Substitutions in a minibinder against a Leptospira PilZ domain protein

The target, a PilZ domain-containing protein from Leptospira: MADSKQSIFSDSYSKYGGAKQKRKDARVKLDVPCTVELVKTKTGPVTGHLSDLGTGGLAFQTTAIFYEGDHVKIQFSLNQNPLEIMGTVHRTAGKTTSVIFKPLAASEHQIVQEFIHKHYFDPKLKK

The starting binder, 64 residues long: NSSSALAARRRHIEYYYNKFRRERNRALRRARRKGRRTAADERELAWWLSFILYGRRKLAELDQ

Structure prediction before any mutation:
Amino acid sequence: MADSKQSIFSDSYSKYGGAKQKRKDARVKLDVPCTVELVKTKTGPVTGHLSDLGTGGLAFQTTAIFYEGDHVKIQFSLNQNPLEIMGTVHRTAGKTTSVIFKPLAASEHQIVQEFIHKHYFDPKLKK
Amino acid sequence: NSSSALAARRRHIEYYYNKFRRERNRALRRARRKGRRTAADERELAWWLSFILYGRRKLAELDQ
């Protein structure tokens, strides 16, 4: 079917039993190294890997433990553009931690948006 | 096999270009039915347009 890639926008459903929430941004799957640091506590950064990314949030995988409501600073590079983004932990499940961003600056938003554009339009065929 | 790879690349870009055009048209119809455009509607329309413009640029690059 022509719509096999219909999940370009991923809707996120966060509640058991009926109530559903939808994100209005596209998310992409990726595996990009990152460092994460709690804003209030100077315990030092921990390493992880981004597992998905959108303009409003991301998820990353790490062996370190984070809790809902934690304020974090997340550092990573997209297309050789370093980003330092602030956010709040939305939930954790296993090794995966989901973060909602503080609103991105225009330049940050543009970097993330360009990365997502390349994800969908970059051909899968290689030399 | 270079020409086969280019044809496949063109089909892939066209698929998403047309998909995002359809999404924007759907959003425009929703906004028209409401009789007004909210800030959320404007963000959604700009989001789809950004993909459409990117796809158009990529198609133009293939023709060079």

The site centres on a target helix carrying Gln113, Ile116, His117, Tyr120 and Phe121, with Ala26 and Thr55 in nearby loops. The binder's first helix meets Tyr120 and Phe121 through His12, Ile13, Tyr16 and Phe20, while its second contributes Trp47, Ser50, Phe51 and Tyr54. All structures and changes in binding described here are computed by a model, not measured. Each design makes substitutions in the best binder so far, the parent, and is compared with it.

1. Phe20 to Leu with Ser50 to Pro lowers predicted affinity sharply. The model cannot place this binder reliably. In the parent, Phe20 rests against the target's Tyr120 and Phe121, and Ser50 hydrogen-bonds to its His117. Leucine offers less surface, and proline removes the hydroxyl and tends to disrupt helices, so either could be responsible.

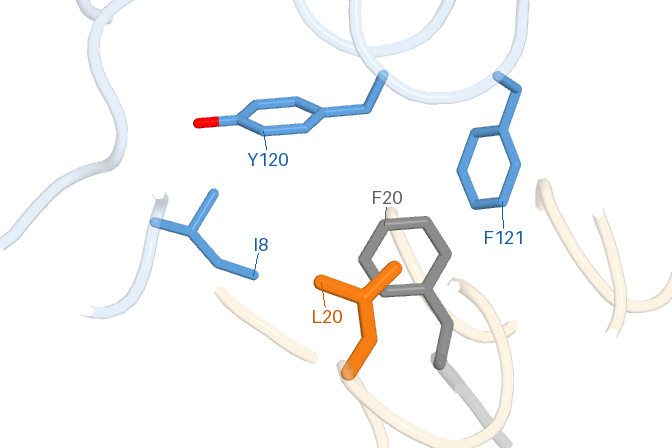
Phe20 to Leu near the target's Ile8, Tyr120 and Phe121, with the old side chain gray, the new one orange and target residues blue. Dashes in these pictures mark polar contacts in a single prediction; the text follows the consensus of the predictions, so the two can differ.

2. With Arg9 to Thr and Ile13 to Ala, predicted affinity is essentially unchanged. The binder shifts, and Thr9 meets the target's Pro123 where arginine had no stable partner, while Ala13 only grazes the Phe121 ring that isoleucine lay against. Gain and loss may cancel. The parent stays.

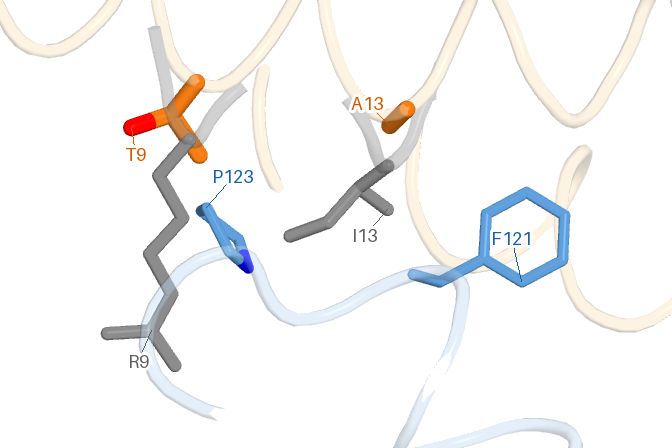
Arg9 to Thr and Ile13 to Ala, with the target's Phe121 and Pro123.

3. Predicted affinity falls with Trp48 to Phe and Tyr54 to Thr. Tyr54 spanned the target's Glu114, His117, Lys118 and Phe121; threonine hydrogen-bonds to His117 and keeps Phe121 but loses the others. Phe48 only brushes the target's Lys24. As the binder moves, its Lys58 reaches Phe121 and its Phe20 leaves that ring. Reduced coverage of the target helix is a plausible cause.

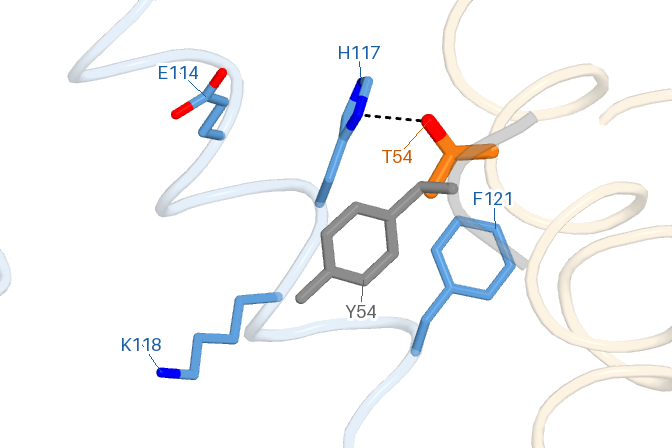
Tyr54 to Thr, with the target's Glu114, His117, Lys118 and Phe121.

4. Ile13 to Met with Tyr17 to Thr also reduces predicted affinity. The binder settles differently, yet residue 13 still lies against the target's Phe121 and residue 17 still skims it. These contacts do not explain the loss.

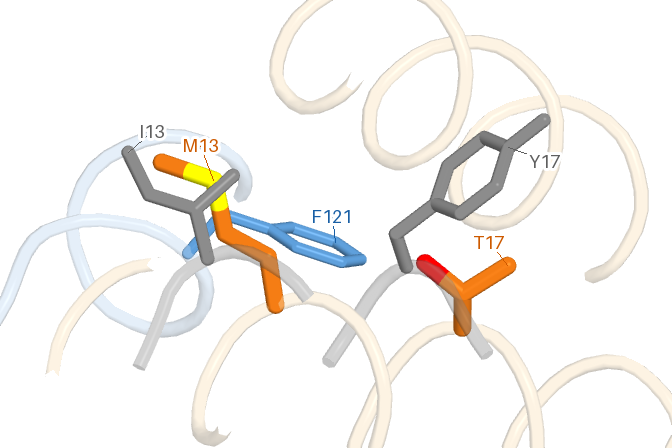
Ile13 to Met and Tyr17 to Thr, with the target's Phe121.

5. Combining Arg22 to Ala with Phe51 to Leu lowers predicted affinity. No dependable placement emerges. Phe51 sat among the target's Ile116, His117, Tyr120 and Phe121, whereas Arg22 had no lasting partner on the target. Leucine may fill that space less well in this parent, but the pair cannot be separated.

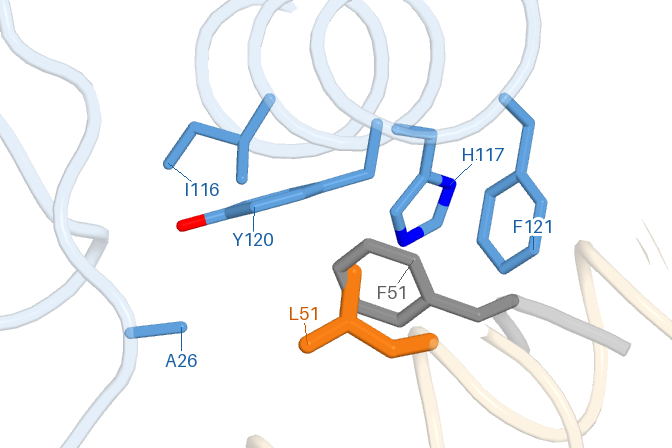
Phe51 to Leu, with the target's Ala26, Ile116, His117, Tyr120 and Phe121.

6. Arg9 to Met and Lys19 to Trp bring a fall in predicted affinity. The binder's position becomes uncertain. Arg9 had no stable contact and Lys19 only grazed the target's Lys5, so lost contacts say little about why these hydrophobic replacements fare worse.

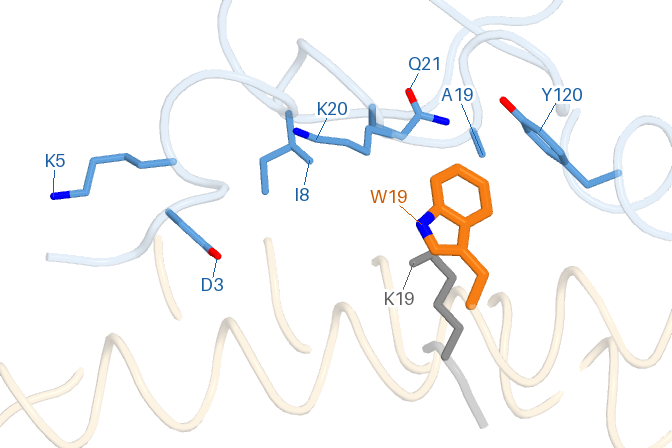
Lys19 to Trp, with target residues including Lys5, Ile8 and Tyr120.

7. Trp47 to Asn, alone, raises predicted affinity greatly. Tryptophan pressed against the target's Ala26, Thr55, Gln113 and Ile116; asparagine only lightly touches Lys24, Asp25, Ala26, Thr55 and Gln113. The binder's Trp48 now reaches the target's Asp25 and its Phe51 reaches Ala26, although its Arg30 comes near the like-charged Lys24. The bulky indole probably held the binder away from this partly polar loop. This design becomes the parent.

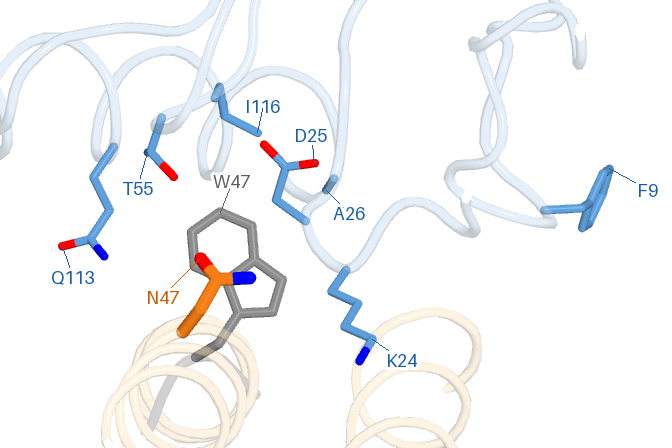
Trp47 to Asn, with target residues including Lys24, Asp25, Ala26, Thr55 and Gln113.

8. Predicted affinity rises with Arg24 to Tyr and Phe51 to Leu. Binder residue 24 makes no stable contact in either form. Leu51 keeps the target's His117 and Phe121 but gives up Ala26, Ile116 and Tyr120. The binder's His12 and Lys19 lose the target's Phe121 and Phe9, respectively, while Asn47 gains a hydrogen bond to Thr55. Leucine may let Asn47 seat better, an option absent in design 5, though Tyr24 could also contribute. Both substitutions are carried forward.

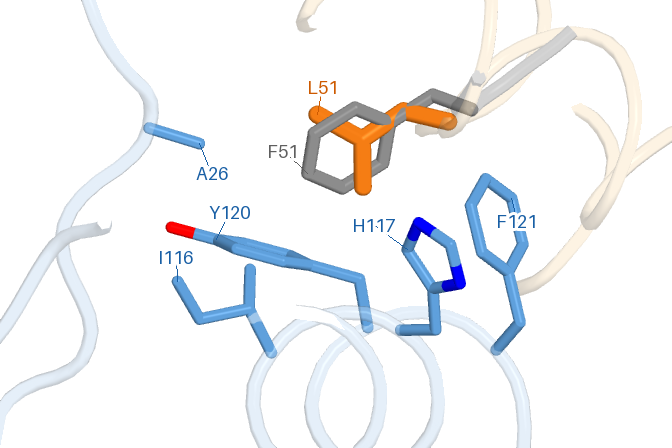
Phe51 to Leu, with the target's Ala26, Ile116, His117, Tyr120 and Phe121.

9. Asn47 to Trp with Leu51 to Phe causes a steep fall in predicted affinity. The restored rings both reach the target's Ile116, and the binder's His12 regains Phe121, but the binder shifts and the hydrogen bond to the target's Thr55 is gone. As in design 7, broader contact appears not to make up for bulk at position 47.

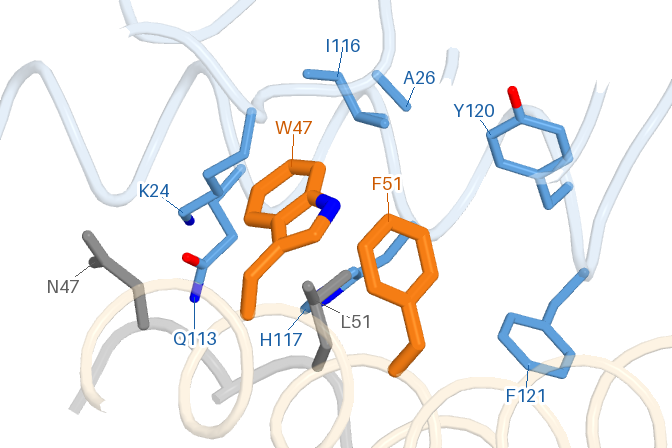
Leu51 to Phe and Asn47 to Trp, with target residues including Ala26, Ile116, His117 and Phe121.

10. Glu42 to Asp with Asn47 to Trp cuts predicted affinity heavily. The model finds no convincing arrangement. Glu42 had no stable contact, whereas Asn47 hydrogen-bonded to the target's Thr55. Together with designs 7 and 9, this points to tryptophan as the likely cause, even with leucine at 51.

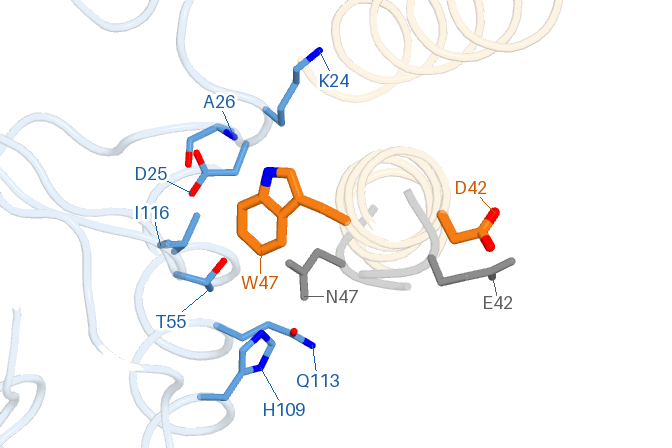
Asn47 to Trp and Glu42 to Asp, with target residues including Asp25, Ala26, Thr55 and His109.

11. After Glu44 to Arg and Tyr54 to Ile, predicted affinity is far lower. The binder is displaced. Ile54 retains the target's His117 and Phe121 but cannot make the hydrogen bond that Tyr54 forms with Asp122 in this parent. Arg44 still lies against the target's Lys24, putting a positive charge where a complementary negative one was. Both changes could be costly.

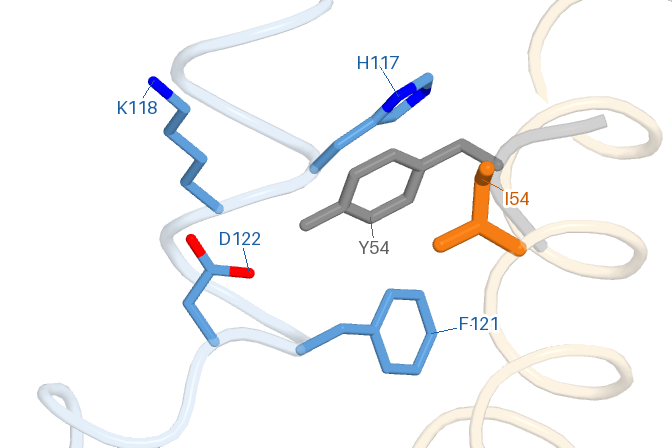
Tyr54 to Ile, with the target's His117, Lys118, Phe121 and Asp122.

12. Tyr16 to Lys with Leu51 to Trp produces a large drop in predicted affinity. The complex cannot be modelled with confidence. Tyr16 lay against the target's Tyr120 and Phe121, an aromatic surface poorly suited to a charged lysine, and tryptophan may crowd the space leucine occupied beside His117 and Phe121.

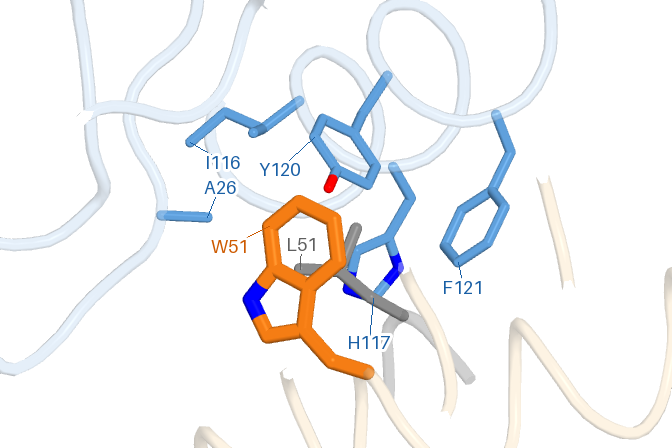
Leu51 to Trp, with the target's Ala26, Ile116, His117, Tyr120 and Phe121.

13. Predicted affinity falls steeply with Ala5 to Asn and Gly55 to Met. Again the binder has no reliable position. Ala5 only skimmed the target's Lys127, and Gly55 its Phe121. Methionine may lack room beside that ring, although asparagine, a poorer helix former than alanine, may share the blame.

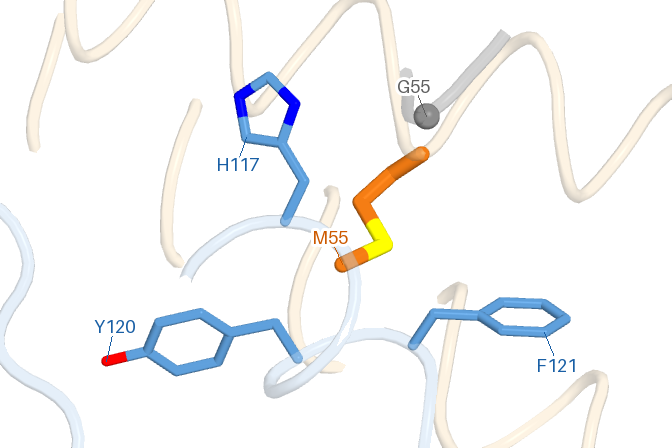
Gly55 to Met, with the target's His117, Tyr120 and Phe121.

14. Ala5 to Arg and Tyr54 to Phe leave predicted affinity much lower. Arg5 loses alanine's faint contact with the target's Lys127. Phe54 keeps His117 and Phe121 but lacks the hydroxyl that bonded to Asp122. Design 11 lost the same bond, which suggests that it matters, though neither design isolates it.

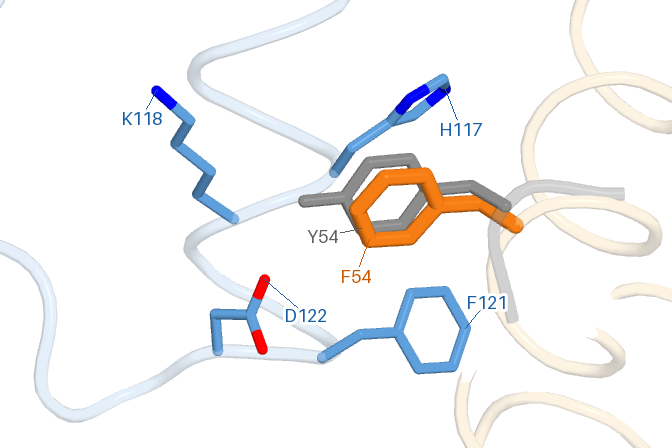
Tyr54 to Phe, with the target's His117, Lys118, Phe121 and Asp122.

15. Tyr17 to Arg with Ala31 to Val raises predicted affinity. Residue 17 still only grazes the target's Phe121, and residue 31 has no stable contact before or after. Elsewhere, the binder's Arg43 gains contact with the target's Pro103, so the benefit may be indirect. Both substitutions pass into the new parent.

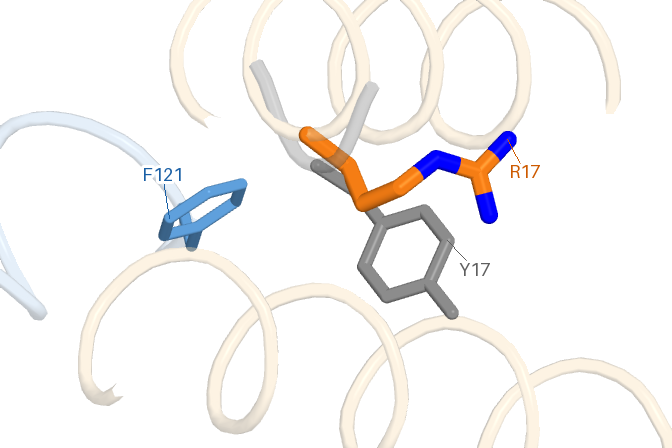
Tyr17 to Arg, with the target's Phe121.

16. With Leu51 to Val alone, predicted affinity falls. Valine keeps the target's His117 but no longer reaches Phe121. The binder's Tyr54 gains packing against Asp122 and its Arg30 leaves the like-charged Lys24, without offsetting the loss. Valine is probably too short here, and its branched side chain suits a helix less well. The parent stays.

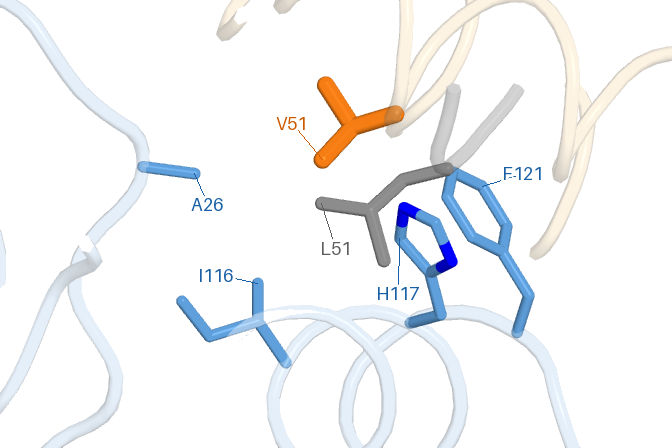
Leu51 to Val, with the target's Ala26, Ile116, His117 and Phe121.

The best binder is design 15, which carries Tyr17 to Arg, Arg24 to Tyr, Ala31 to Val, Trp47 to Asn and Phe51 to Leu. Its predicted affinity is far above that of the start, and its interface is modelled with confidence.

Its sequence: NSSSALAARRRHIEYYRNKFRREYNRALRRVRRKGRRTAADERELANWLSLILYGRRKLAELDQ

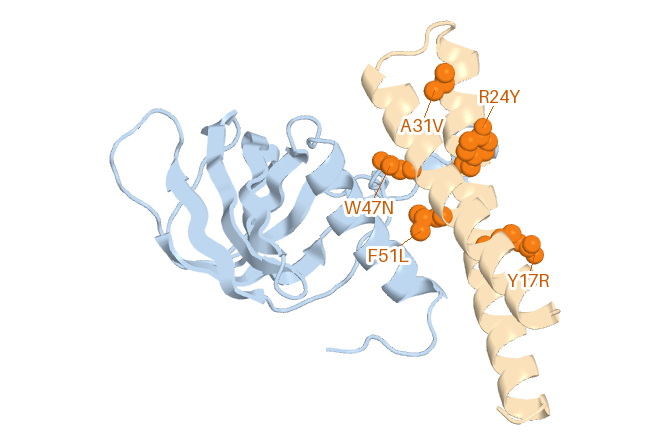
The final complex, with the target pale blue, the binder pale orange and the side chains that differ from the start as orange spheres.

The predictions favor a binder that surrounds the target's Tyr120 and Phe121 with aromatic and aliphatic side chains and makes polar contacts around them. In the final model, the binder's Tyr16 and Phe20 cover both rings, Ile13 adds to Phe121, and Arg9 and His12 hydrogen-bond to the adjoining backbone. The clearest preference is for small, polar asparagine over tryptophan at binder position 47, where it bonds to the target's Thr55 and His109 while neighbouring Trp48 lies along the loop from Lys24 to Ala26.

Alongside Asn47, position 51 does best with leucine, which reaches both His117 and Phe121 of the target. Position 54 favors tyrosine, whose ring meets the same pair and whose hydroxyl bonds to Asp122. The binder's Ser50 bonds to the target's Gln113 and His117, and its Glu23 and Lys58 form salt bridges with Lys22 and Asp122, respectively.

Single substitutions argue against tryptophan at 47 and valine at 51. Paired ones caution, less certainly, against proline at 50, bulky residues at 51 or 55, a positive charge at 44, and removing the rings at 16 and 20 or the tyrosine hydroxyl at 54.